Biochemist: The target is bacterial large ribosomal subunit protein uL24: MRIKKGDSVLIIAGDDRGKTGKVLKVFSNKNRAIVEGVNFIKRHTRQTRRAQKGGIIEKEAPVNLSNLLVFCPKCSSPTKVSFKVLEGETGEKPSKVRICRKCGEII

The starting nanobody is: EVQLVESGGGLVQPGRSLTLSCAASGFTLGLYYTGWYRQAPGKQRELVAAILVDMTKYADSVKGRFTISRDNAKNSIYLQMNSLRPEDTALYYCARAEWEGGRRVVDVWGQGTQVTVSS

Co-folded model of the target and the binder:
Amino acid sequence: MRIKKGDSVLIIAGDDRGKTGKVLKVFSNKNRAIVEGVNFIKRHTRQTRRAQKGGIIEKEAPVNLSNLLVFCPKCSSPTKVSFKVLEGETGEKPSKVRICRKCGEII
Amino acid sequence: EVQLVESGGGLVQPGRSLTLSCAASGFTLGLYYTGWYRQAPGKQRELVAAILVDMTKYADSVKGRFTISRDNAKNSIYLQMNSLRPEDTALYYCARAEWEGGRRVVDVWGQGTQVTVSS
Repeated sequence: MRIKKGDSVLIIAGDDRGKTGKVLKVFSNKNRAIVEGVNFIKRHTRQTRRAQKGGIIEKEAPVNLSNLLVFCPKCSSPTKVSFKVLEGETGEKPSKVRICRKCGEII
Repeated sequence: EVQLVESGGGLVQPGRSLTLSCAASGFTLGLYYTGWYRQAPGKQRELVAAILVDMTKYADSVKGRFTISRDNAKNSIYLQMNSLRPEDTALYYCARAEWEGGRRVVDVWGQGTQVTVSS
């Protein structure tokens, strides 16, 4: 929940430290995410009856969520987040939103 | 080697438009905080516009007149400058920045391209 699909994130640890990108997918149960353009691995594809030939392709592999810091869309700074519960209208469930710890705006 | 090369500067009349280009080599531009800085004679270098992933930031003095964009296929960023004023006269630099201890630090500068707005 701290990191969501579509977030802009900064990589703060590992070989990709300092790189930025958009979160393409989050694997909450494994504490991992795929970030566009980051942590490429090479995969071998095999020739099949429908594919003319195999080859090597590059594809993003998951990175640990602990290595990511979200950029706040309002202040454009990397930030830690806090959570706030918003009460719904009568009969609606409460909702939880992320708050930028730096500027206080909803992410 | 890591390089940023600006182009597109020149002499233009007030009220006209100009587009600056910056081509990156040696790194994937879209993975970094990048943008344009400018330095007028006798002044400090200041941020004009920056782009990070899908987010953009502008100096107050250029909001509504300048637009930064990125073309990942060409590994380039651009600065569209409209409604140019004499105070926009400066040497314009393309830059790449990293984040150090919560602040932005430029680690790659281009050589700069001169923009002169004058009658």

Structural biologist: Every structure and binding outcome here is computed, not measured.

Biochemist: Numbering each chain sequentially, take E98Q in the binder's CDR3. The start has no reliable pose to show E98's contacts. Should this mutation go into affinity maturation?

Structural biologist: Yes, predicted binding improves, making this design the incumbent. Q98 only grazes target G18, so contacts hardly explain the gain.

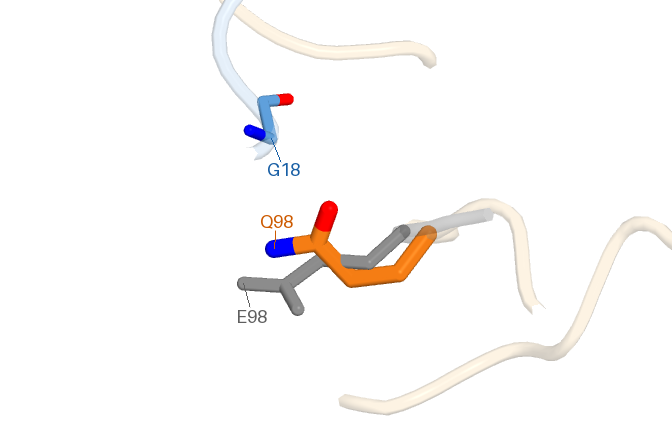
E98Q beside target G18, with the old side chain gray, the new orange and the target blue. In every panel, a dashed line is a polar contact in that particular model; some don't hold up in repeat predictions, and the text doesn't count them.

Biochemist: Binder L31 hydrogen-bonds through its backbone to target T20 and touches K19 and G37. Y32 meets target K19, D54 pairs with target K22, and W99 covers target L10, F71, S77 and P78. Would L31F/Y32V/D54S/W99Y bind weaker or stronger?

Structural biologist: Much weaker, predictions suggest. No credible pose remains, and no single mutation can be blamed.

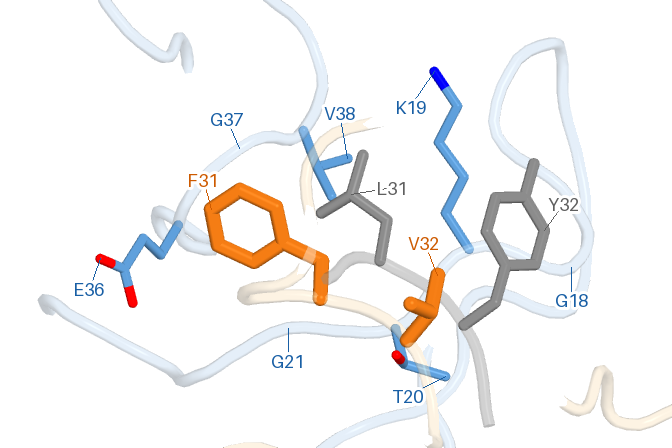
L31F and Y32V near target K19, T20 and G37.

Biochemist: L31T/Y32Q/V53T/G102Q changes those CDR1 residues again, plus V53, lying against target S8, T20, G21 and K22, and G102, whose backbone hydrogen-bonds to target K102. True or false: binding strengthens.

Structural biologist: False; modelled binding falls sharply. Without a dependable pose, the cause is unclear.

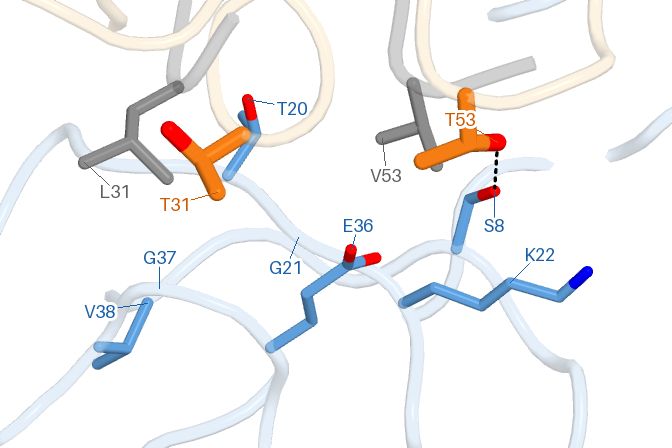
L31T and V53T near target S8, T20 and G37.

Biochemist: Y32N alone replaces the ring resting on target K19. Its effect?

Structural biologist: Negative, strongly so in the prediction, with no trustworthy pose. The ring probably supplies packing against lysine's hydrocarbon stem that asparagine cannot.

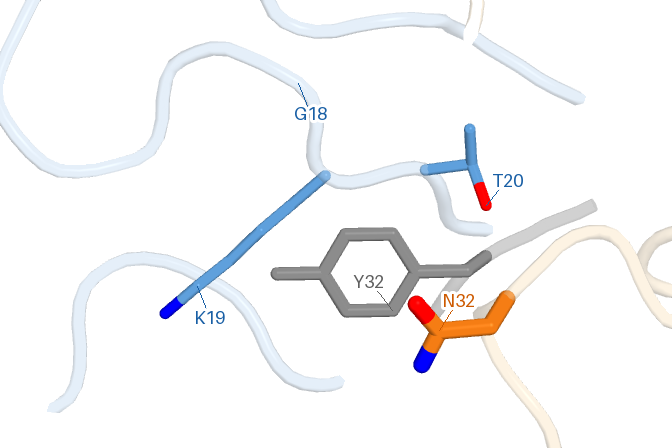
Y32N near target G18, K19 and T20.

Biochemist: G102N alters the CDR3 glycine bonded to target K102. Does it bind more tightly than the incumbent?

Structural biologist: No, computed binding is weaker. N102 merely brushes that lysine; glycine's flexibility may suit this loop better.

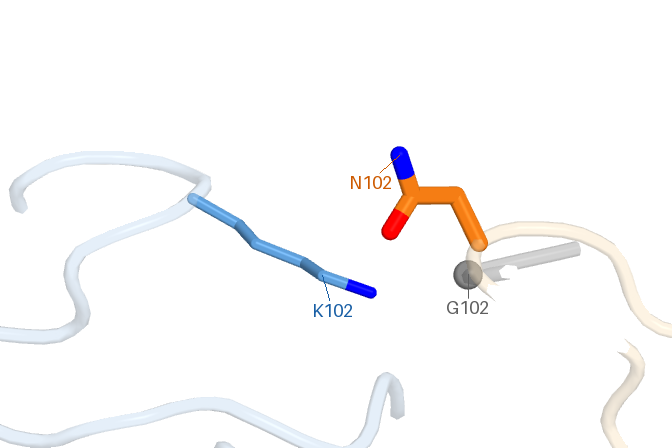
G102N beside target K102.

Biochemist: In CDR2, L52 touches target T20 and F71. Tell me plainly whether L52V helps or harms.

Structural biologist: It helps predicted binding and is carried forward. V52 keeps both partners, while binder Y32 gains target G18 and binder M55 loses target P73. Perhaps the shorter side chain lets the loops settle better.

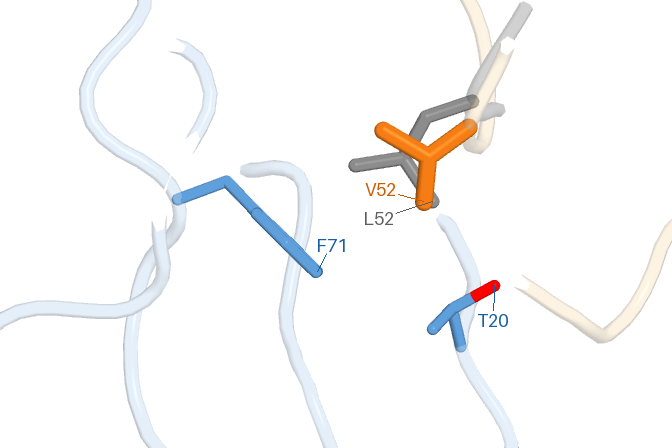
L52V beside target T20 and F71.

Biochemist: G30 in CDR1 skims target T20. Should G30S go into maturation?

Structural biologist: Optional; predicted binding is about the same, so the incumbent stays. S30 is just as peripheral.

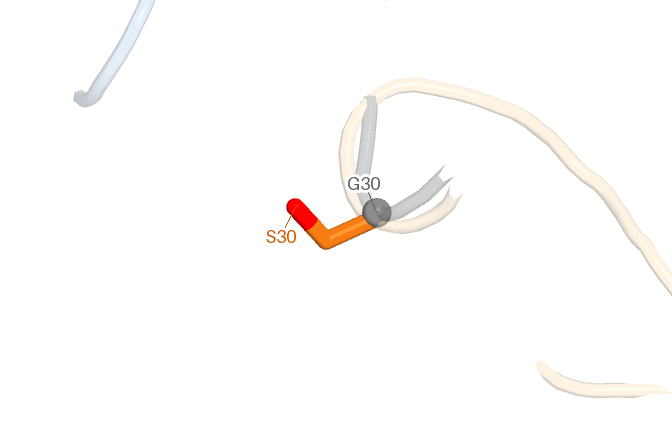
G30S, with no target residue close enough to draw.

Biochemist: Binder L31 now contacts target T20 and G37, and Y32 target G18 and K19. D54 bonds to target S8 and K22, while Q98 grazes G18. Is L31Q/Y32Q/D54Y/Q98N weaker or stronger?

Structural biologist: Weaker, by prediction. Q31 and Y54 hydrogen-bond to target G37 and E36 respectively, but the K22 salt bridge and position 32's packing disappear, and binder W99 leaves target F71. Those losses may outweigh the gains.

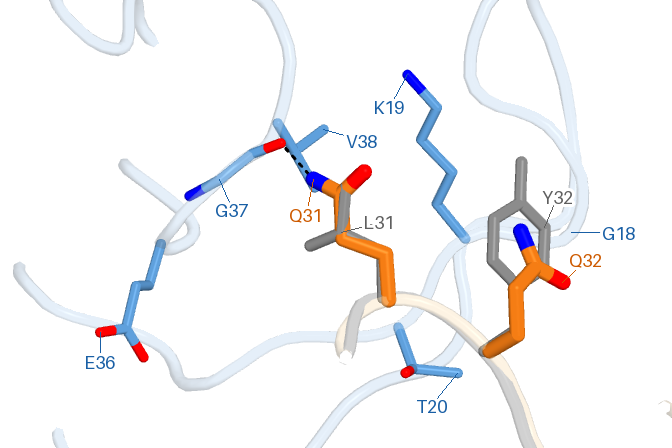
L31Q and Y32Q near target G18, K19, T20 and G37.

Biochemist: True or false: L31H, replacing just that leucine beside target T20 and G37, strengthens binding.

Structural biologist: False; modelled binding weakens. H31 keeps the T20 bonds, touches target K19 and hydrogen-bonds to G37's backbone, so the contacts don't explain the decline.

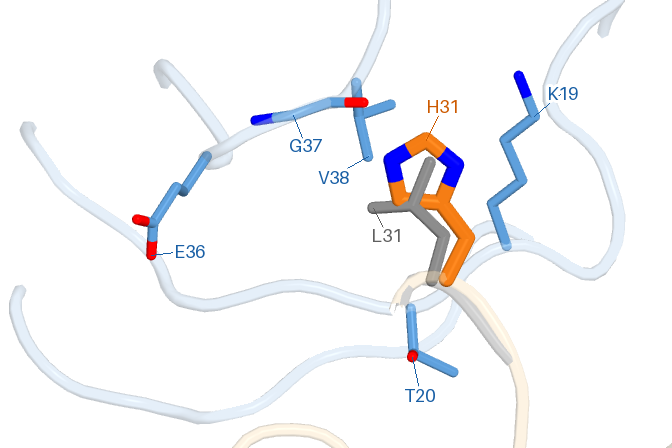
L31H near target K19, T20 and G37.

Biochemist: Binder G30 skims target T20, Y32 rests on target G18 and K19, D54 bonds to target S8 and K22, and R104 has no consistent partner. What's the effect of G30R/Y32F/D54E/R104W?

Structural biologist: Positive in the prediction; this becomes the incumbent. R30 stays peripheral, F32 keeps the packing and E54 the salt bridge. W104 lies against target F71 and P78, while binder W99 loses F71. The added hydrophobic packing may help, but no mutation is isolated.

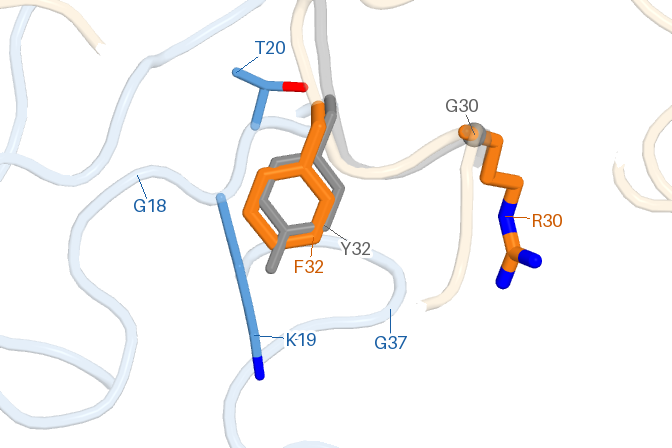
Y32F and G30R near target G18, K19, T20 and G37.

Biochemist: M55 in CDR2 leans on target F71 and S76. Does M55A bind more tightly?

Structural biologist: No, it is expected to bind more weakly. A55 loses F71 and scarcely reaches S76, so alanine is probably too short.

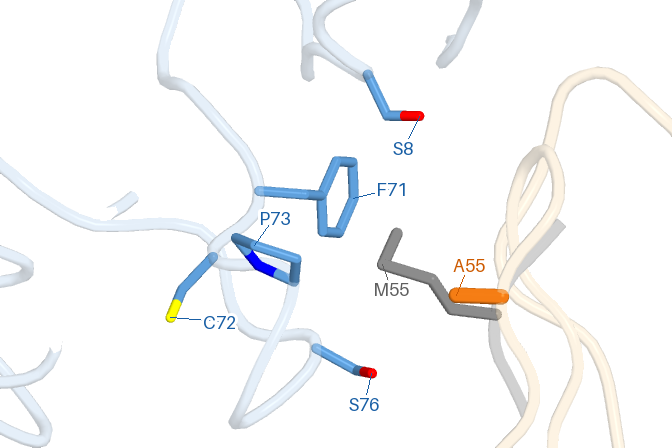
M55A near target F71, P73 and S76.

Biochemist: Binder L31 sits against target K19 and G37, bonded to T20. Does L31Y help or harm?

Structural biologist: It harms predicted binding greatly. Y31 keeps those contacts, and binder R30 gains a salt bridge to target E36, but E54 loses its bridge to target K22. The bulky ring may shift the binder.

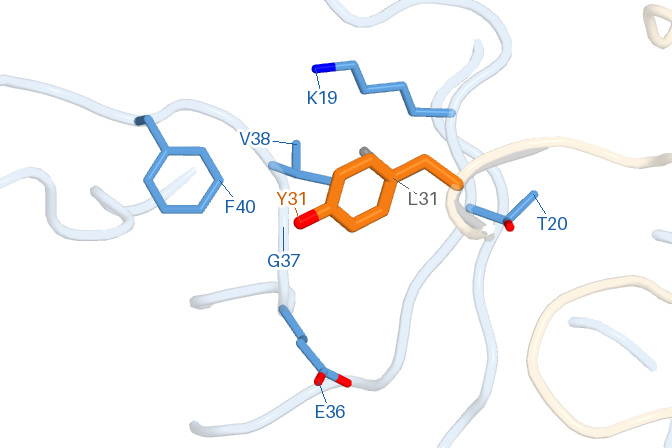
L31Y near target K19, T20, E36 and G37.

Biochemist: M55 touches target F71 and S76, and W99 target L10 and P78; T56 and G102 graze target S76 and K102 respectively. Should M55Y/T56S/W99V/G102E go into maturation?

Structural biologist: No, it seems to undermine modelled binding. Y55 adds target P73 and S56 changes little, but V99 loses P78 and E102 has no steady partner. Shrinking the tryptophan is one possible cause.

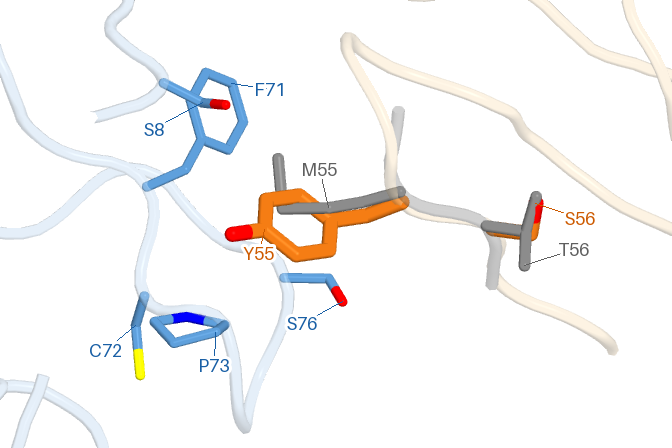
M55Y and T56S near target F71, P73 and S76.

Biochemist: L31D puts an acid where leucine meets target K19, T20 and G37. Weaker or stronger?

Structural biologist: Weaker, the prediction says. D31 retains K19 and the T20 bonds but loses G37, suggesting that leucine's nonpolar bulk matters.

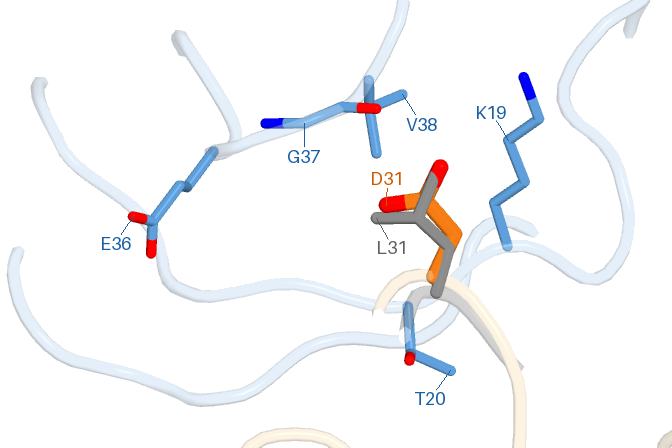
L31D near target K19, T20 and G37.

Biochemist: Besides that leucine, L31I/V53T/E54T/E100D changes V53, against target S8, T20, G21 and F71, and the glutamates paired with target K22 and R17. True or false: binding strengthens.

Structural biologist: False; computed binding is far weaker. Both salt bridges vanish, I31 loses target G37, and T53 hydrogen-bonds to S8 but leaves T20 and G21. Any of these could contribute.

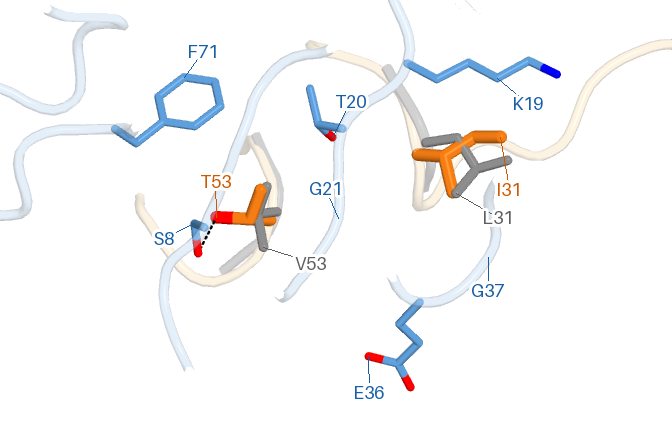
L31I and V53T near target S8, T20, G37 and F71.

Biochemist: V53I enlarges that valine against target S8, T20, G21 and F71. Its effect?

Structural biologist: Neutral, as modelled, so valine stays. I53 keeps those contacts and adds target K22; the extra carbon apparently fits without benefit.

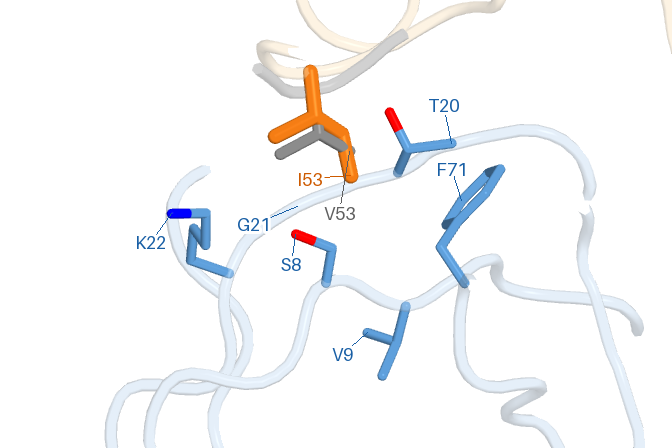
V53I near target S8, T20, G21, K22 and F71.

Biochemist: R30 grazes target T20 and G37, L31 contacts both plus K19, E54 pairs with target K22, and M55 meets target F71 and S76. Does R30Y/L31V/E54F/M55L bind more tightly?

Structural biologist: No, predicted binding drops steeply. F54 only brushes target G6 and S8, while the others keep their partners. The lost salt bridge is a suspect, though not tested alone.

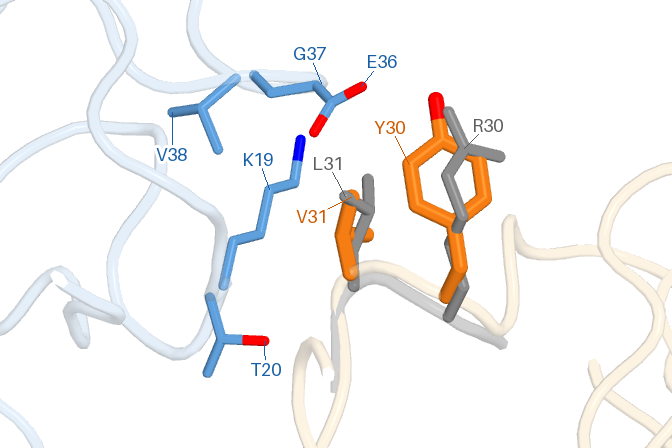
L31V and R30Y near target K19, T20 and G37.

Biochemist: L31E places a longer acid where leucine touches target K19, T20 and G37. Plainly, help or harm?

Structural biologist: Harm, according to the prediction. E31 keeps the T20 bonds and forms a salt bridge with K19, but loses G37. The charge pair seemingly cannot replace leucine's fit.

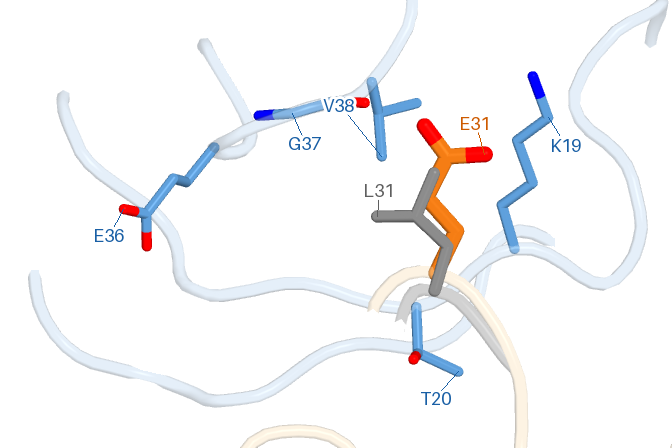
L31E near target K19, T20 and G37.

Biochemist: Which design is best overall?

Structural biologist: G30R/Y32F/L52V/D54E/E98Q/R104W, predicted to bind far better than the start, with moderate confidence in its interface: EVQLVESGGGLVQPGRSLTLSCAASGFTLRLFYTGWYRQAPGKQRELVAAIVVEMTKYADSVKGRFTISRDNAKNSIYLQMNSLRPEDTALYYCARAQWEGGRWVVDVWGQGTQVTVSS

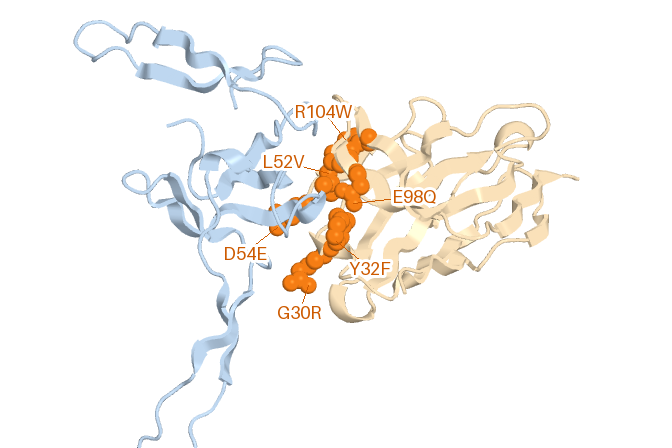
The final complex, with the target pale blue, the binder pale orange and the mutated side chains as orange spheres.

Biochemist: What does this target want from a binder?

Structural biologist: In CDR1, the predictions favor leucine at 31, fitted against target K19 and G37 with its backbone bonded to T20, and an aromatic ring at 32 over target G18 and K19. In CDR2, they favor valine at 52 and valine or isoleucine at 53 against target T20 and F71, with methionine at 55 reaching F71 and S76.

In CDR3, they prefer glutamine to glutamate at 98, and glycine at 102. The best design also covers target L10, F71 and P78 with binder W99 and W104, and pairs binder E54 and E100 with target K22 and R17, though none of those four positions is varied alone.

The predictions argue against replacing binder L31 with a ring or an acid, putting asparagine at 32 or 102, or trimming 55 to alanine. Designs that lose the K22 salt bridge consistently fare worse, and an extra polar contact elsewhere is no guarantee of better predicted binding.